Designing a minibinder against a bacterial DUF4268 domain-containing protein

Target, DUF4268 domain-containing protein: MTTLTRREFFHDVIGALRSRLPAGLADFRIAQAQHLLKIYYAQPRIHYEVWVNGRDRHIEIGLHFEDGPESTEQLLLWLDRHILELKHELGPETELERWTQSWGHLYQHLPYQPLTEALAGEIGRRLARFIVVVEPLLREWRQARTRLSAARR

Starting binder: MSESNRARDVVATVEVEDPDGNLVEVTVTLEWPVALAPDEDDEDYDESLADLEADIVDSAKYAARLELAR

Co-folded model of the target and the binder:
Amino acid sequence: MTTLTRREFFHDVIGALRSRLPAGLADFRIAQAQHLLKIYYAQPRIHYEVWVNGRDRHIEIGLHFEDGPESTEQLLLWLDRHILELKHELGPETELERWTQSWGHLYQHLPYQPLTEALAGEIGRRLARFIVVVEPLLREWRQARTRLSAARR
Amino acid sequence: MSESNRARDVVATVEVEDPDGNLVEVTVTLEWPVALAPDEDDEDYDESLADLEADIVDSAKYAARLELAR
């Protein structure tokens, strides 16, 4: 019933997220923003995001990756190999898109709605599921890049 | 046309360490998605704009470090 500010809303989302993530994923880092919520493990240019988009009237939950054009192209290709698994685990509304040469995202949209405690709980649940499915794939990708770099030496 | 409506160029000058540990001033041009601009009608617009500006600086530092590592 009570509408939260974006700051209060993201605080509640973080709490919901912490309570739902398994122990191996509970120590995420936060680059919290008034405009966006950003969560990351390895480095901040590849992060999970909650974007309350009033202009376009939706809320985006996703992985945003902006670690340079080569990194973005490699990650787009990696995630595309898993797109059927991602849609199966996260739902068919899950999309993978290039934004710009340097930016890509894997995301879901929900309808824009009042920022309530109940919505923060729902977003936290969805974000936790998103992280549980996606972060293992990112870890595999990071390991594959390291092995390829070592082999080429 | 739609590509130009999806991103703009941002020119930023940042100070970063090169691989030898020296502070270097580097100017970079970034592509930045237009959709991330805060809505002027939001009551938290000033905070959102400050967050955007911080994101741009962080991205510029990363790009600068990448250029210096070539």

All structures and binding effects here are computational predictions, not experimental measurements.

1. What happens when the starting binder, our parent sequence, receives D42Y and D51N? Result: Predicted binding is much weaker. In the parent, loop residue D42 forms a salt bridge with target R6, while helix residue D51 rests against target Q34 and hydrogen-bonds to the backbone of target H35. Both mutations remove a negative charge, which may be the cost, but the variant cannot be placed reliably on the target.

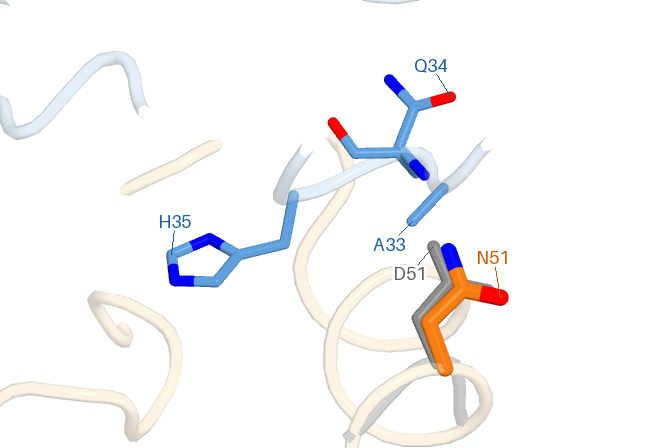
D51N overlaid on the parent's pose near target Q34 and H35, with the old side chain gray, the new one orange and target residues blue. In every panel, a dashed line is a polar contact in that particular model; the text counts only contacts that most of the models share.

2. How does the binder's helix respond to S48K and D55M? Result: The pair is predicted to impair binding severely. S48 lies against target H35, and D55 pairs with target K38. Methionine cannot keep that salt bridge, and lysine adds bulk and positive charge. Either could matter, and the variant's position is too uncertain to tell.

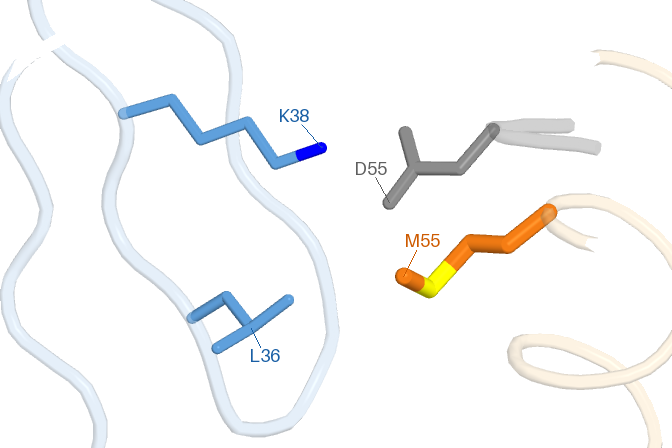
D55M with target L36 and K38.

3. What about E31L and P33D, in the binder's second strand? Result: This variant is predicted to bind far more weakly. E31 hydrogen-bonds to target T100 and the Q101 backbone, while P33 nestles against target W99, T100 and W103. No dependable pose emerges, but leucine's side chain cannot hydrogen-bond, and aspartate seems a poor match for tryptophan faces.

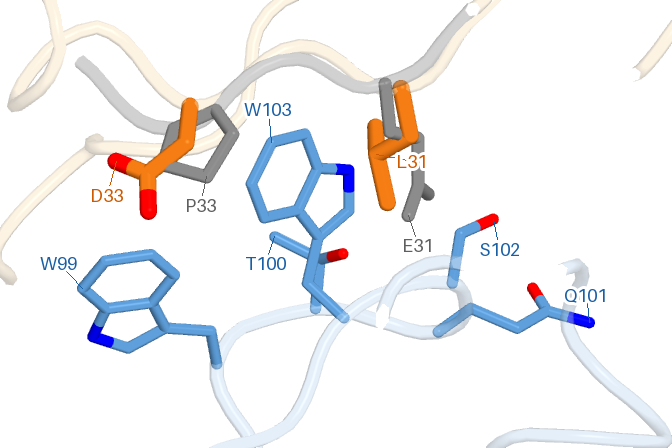
E31L and P33D overlaid on the parent's pose, beside target W99, T100, Q101 and W103.

4. Suppose we combine E31Q with D42K: what follows? Result: The modelled interface deteriorates sharply, leaving no reliable pose. Glutamine keeps the size of binder E31 without its charge. Lysine puts a positive charge where binder D42 pairs with target R6, so repulsion is plausible, although the two effects cannot be separated.

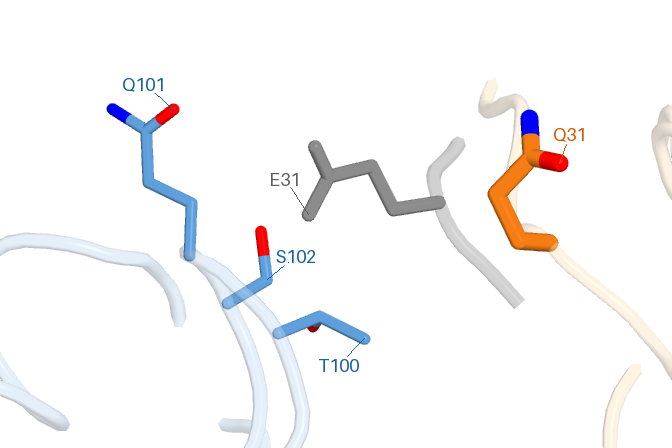
E31Q overlaid on the parent's pose, near target T100, Q101 and S102.

5. What would you expect from P38R with S59N? Result: Predicted binding is weaker. In the binder's loop, P38 touches target H35 and makes a backbone hydrogen bond to target R55. In its helix, S59 hydrogen-bonds to target R45. Replacing proline might loosen the loop and bring like charges together, but without a trustworthy pose neither mutation can be singled out.

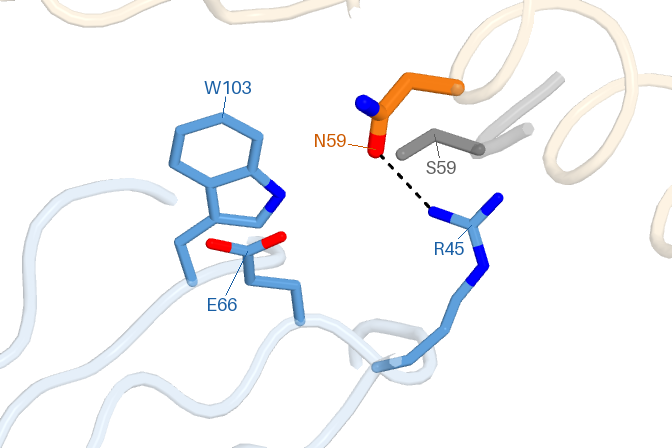
S59N with target R45, E66 and W103.

6. How do A35Y, P38W and D55Q fare together? Result: They are predicted to weaken binding greatly. Binder A35 sits against target W51, and binder P38 against target H35, where large rings may not fit. Glutamine also removes the charge that binder D55 offers target K38. These are inferences from the parent, since the variant's placement is unresolved.

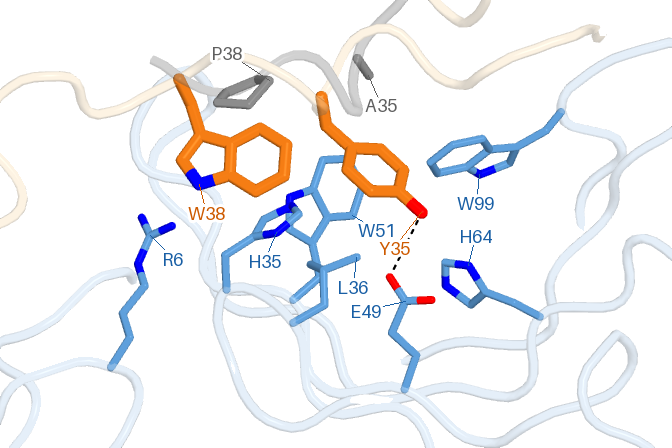
A35Y and P38W with target residues including H35, W51 and W99.

7. Where do the binder mutations R6H, A35Q and E47D take us? Result: The variant is predicted to bind more weakly. The binder's own R6 has no lasting target contact, whereas A35 meets target W51 and E47 forms a salt bridge with target R7. Glutamine might crowd the tryptophan, or the shorter acid might fall short, but the model gives no firm pose to check.

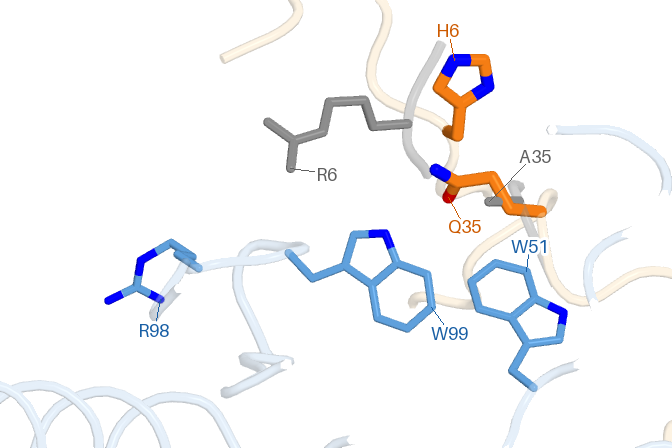
A35Q and R6H with target W51, R98 and W99.

8. What do L36R and Y62H do to the binder? Result: They are predicted to improve binding greatly, and this variant becomes the parent sequence. Like the leucine before it, binder R36 lies against target W51, W99 and W103. It also reaches target L36 and forms a salt bridge with target E49, despite the nearby positive charge of target K38. Arginine plausibly suits an aromatic pocket containing an acid. Binder H62 keeps the tyrosine's contacts with target R45 and D67, adding hydrogen bonds to R45 and the D67 backbone. Either mutation may drive the gain, which comes even though binder E31 loses hydrogen bonds to target T100 and W103.

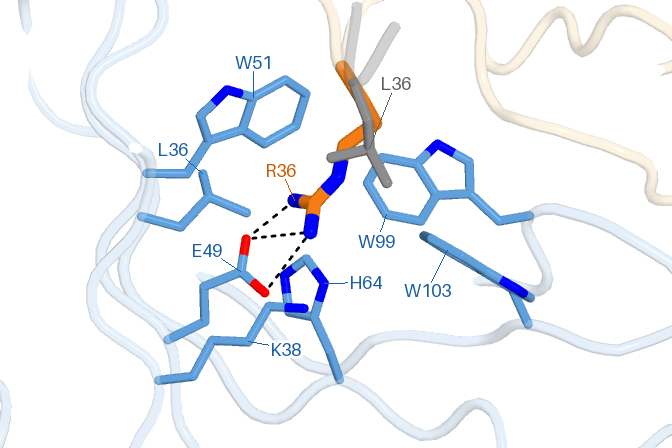
Binder L36R with target K38, E49, W51, W99 and W103.

9. How does this parent take S4E and E31D? Result: Predicted binding is much weaker. Binder S4 has no stable target contact, while E31 touches target T100 and hydrogen-bonds to the backbone of target Q101. The variant adds one acid and shortens another. It has no reliable pose, and the parent's contacts do not explain so large a loss.

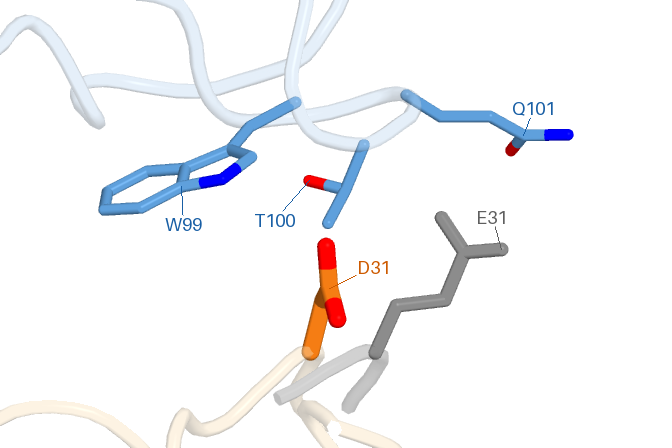
E31D overlaid on the parent's pose, near target W99, T100 and Q101.

10. What if we pair R36L with S48Q? Result: The combination is predicted to impair binding. Binder Q48 still touches target H35, as serine does. The restored leucine meets target W51, W99 and W103, but the salt bridge to target E49 and the backbone hydrogen bond to H35 are gone. This suggests that arginine offers more than packing, though S48Q may contribute to the loss.

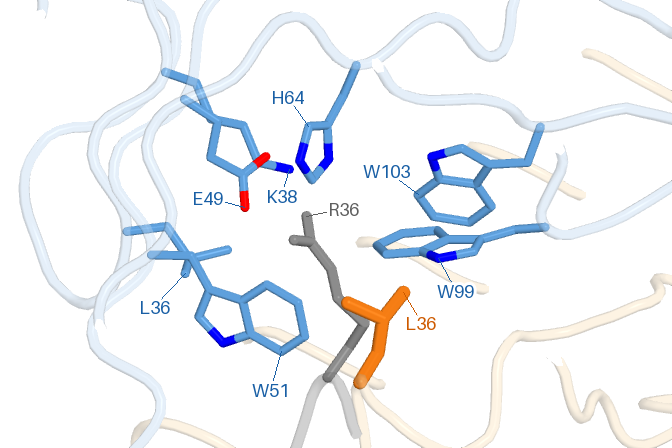
Binder R36L with target E49, W51, W99 and W103.

11. What comes of E31D, A37F and D55E together? Result: Predicted binding is essentially unchanged, and the parent sequence stays. Binder D31 still engages target T100 and Q101. F37 makes a backbone hydrogen bond to target R55, which alanine only grazes. E55 keeps the salt bridge to target K38, but loses a hydrogen bond to target Q32 and approaches the like charge of target E66. Gains and losses may cancel. E31D is tolerated here, which casts suspicion on S4E in variant 9.

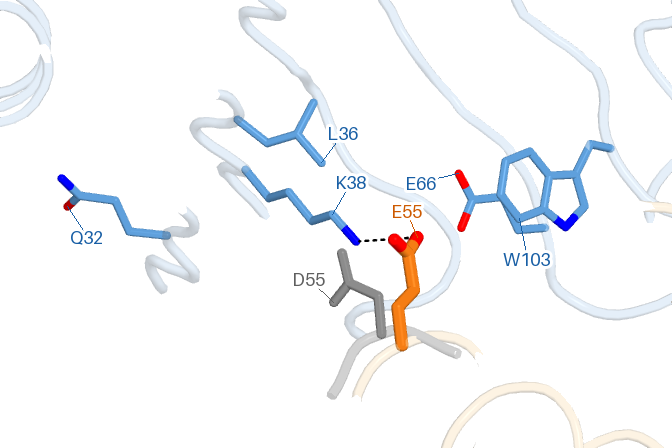
D55E with target Q32, K38 and E66.

12. How does the binder's loop handle R36K, D42F and E43R? Result: The variant is predicted to bind far more weakly. K36 retains the salt bridge to target E49 and the tryptophan contacts, and R43 settles against target T5, which E43 only brushes. F42, however, has no persistent contact, whereas D42 packs and pairs with target R6. That loss is a likely cause, consistent with variants 1 and 4, although none changes position 42 alone.

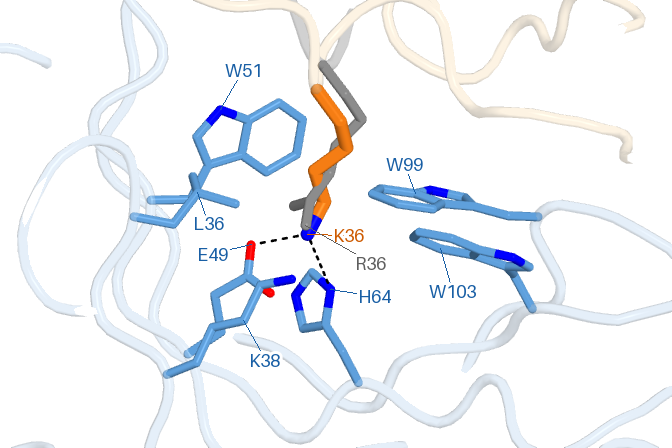
R36K with target E49, W51, H64, W99 and W103.

13. What is the effect of A7L, E31D and S59N? Result: They are predicted to strengthen binding, and all three pass into the parent sequence. Binder L7 rests against target T100, which alanine scarcely reaches, and D31 maintains contact with target T100 and Q101. S59 has no steady partner in the outgoing parent, but N59 touches and hydrogen-bonds to target W103. The extra reach at positions 7 and 59 may explain the gain. Both E31D and S59N appear in earlier losing variants, so a group's outcome is no verdict on each member.

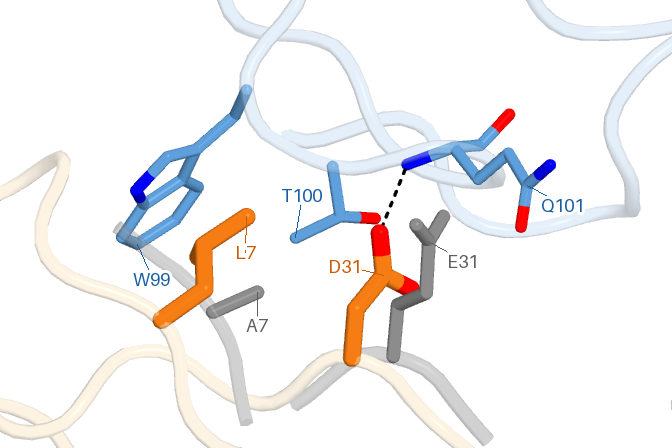
E31D and A7L with target W99, T100 and Q101.

14. What should we expect from P33K, R36S and D55P? Result: The modelled interface deteriorates severely, and no pose can be trusted. In the parent, P33 lies against target W99, T100 and W103, R36 now pairs with target E49 and E66, and D55 engages target Q32 and K38. Serine lacks arginine's reach and charge, lysine may fit the tryptophans less snugly, and proline removes an acid while possibly distorting the helix.

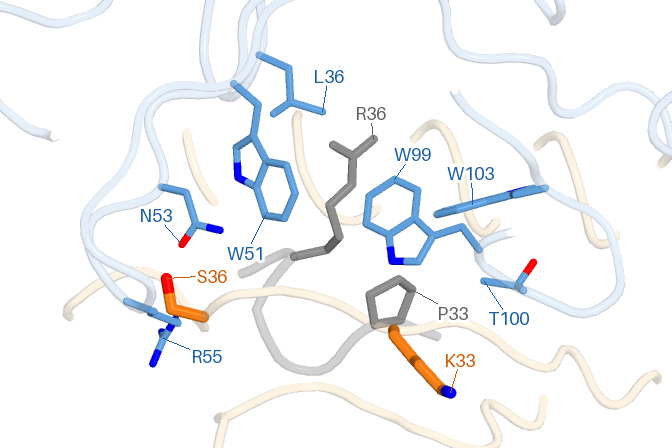
R36S and P33K overlaid on the parent's pose, with target W51, W99, T100 and W103.

15. How about R36Y, E47Y and L66V? Result: Predicted binding is weaker. Binder Y36 touches target L36 and W103, but lacks arginine's salt bridges and its contacts with target W51 and W99. Binder position 47 moves from target Q34 to H35, and V66 loses leucine's faint contact around target G68. The whole binder shifts, so the lost salt bridges are only one possible cause.

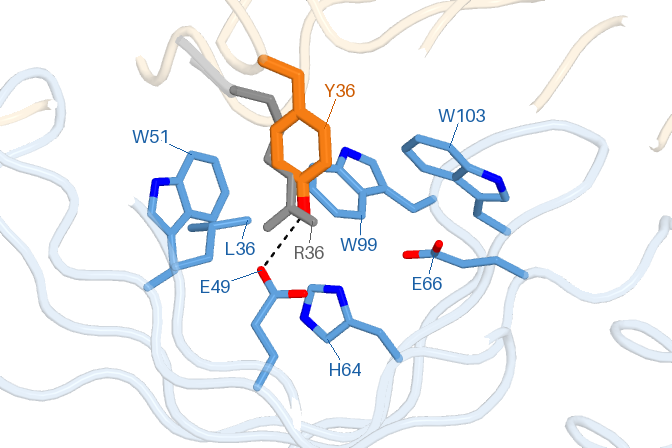
R36Y with target L36, E49, E66 and W103.

16. What happens with D31E, P33V and R36Q? Result: These mutations are predicted to weaken binding greatly. Binder E31 makes the same contacts as D31, while V33 keeps target W99 and W103 but loses T100. Q36 hydrogen-bonds to target E49, in place of arginine's salt bridges to E49 and E66. Losing that charge, proline's rigid shape, or both could account for the result.

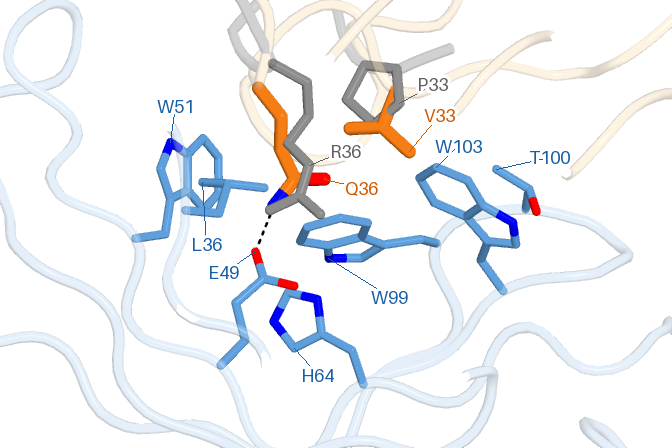
R36Q and P33V with target E49, W51, W99, T100 and W103.

The best design is variant 13, which carries A7L, E31D, L36R, S59N and Y62H. Its interface is modelled with confidence, and it is predicted to bind much more tightly than the starting binder.

Final binder: MSESNRLRDVVATVEVEDPDGNLVEVTVTLDWPVARAPDEDDEDYDESLADLEADIVDNAKHAARLELAR

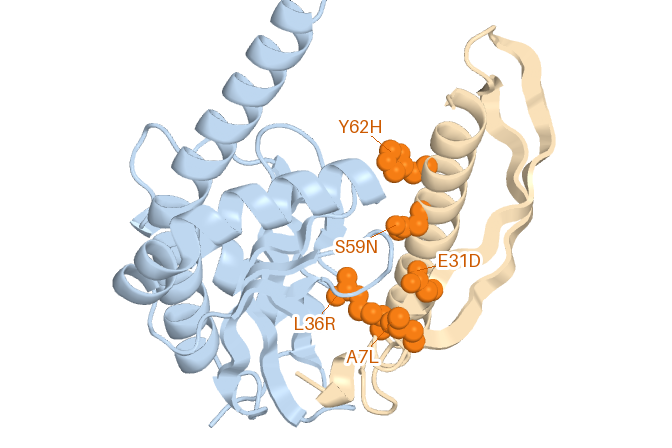
The whole final complex, with the target pale blue, the binder pale orange and the side chains that differ from the start as orange spheres.

So what does this target want from a binder? The predictions favor arginine at binder position 36, long enough to lie along target W51 and W99 and charged to pair with target E49 and E66. They favor acids at binder positions 42 and 55, facing target R6 and K38, with glutamate apparently tolerated at 55. In the final model, binder D39 and D58 also pair with target R6 and R45, respectively, and binder D51 holds the backbone of target H35.

Around these charges, the favored design keeps compact side chains: binder P33 and A35 against the target's tryptophans, and P38 against target H35. It also offers leucine at 7 to target T100, an acid at 31 to target T100 and Q101, asparagine at 59 to target W103, and histidine at 62 to target R45 and D67.

Because every variant combines mutations, these individual preferences remain inferences. With that caution, the predictions argue against removing the acids at binder positions 42 and 55, putting a neutral residue at 36, enlarging A35, or replacing the prolines at 33 and 38.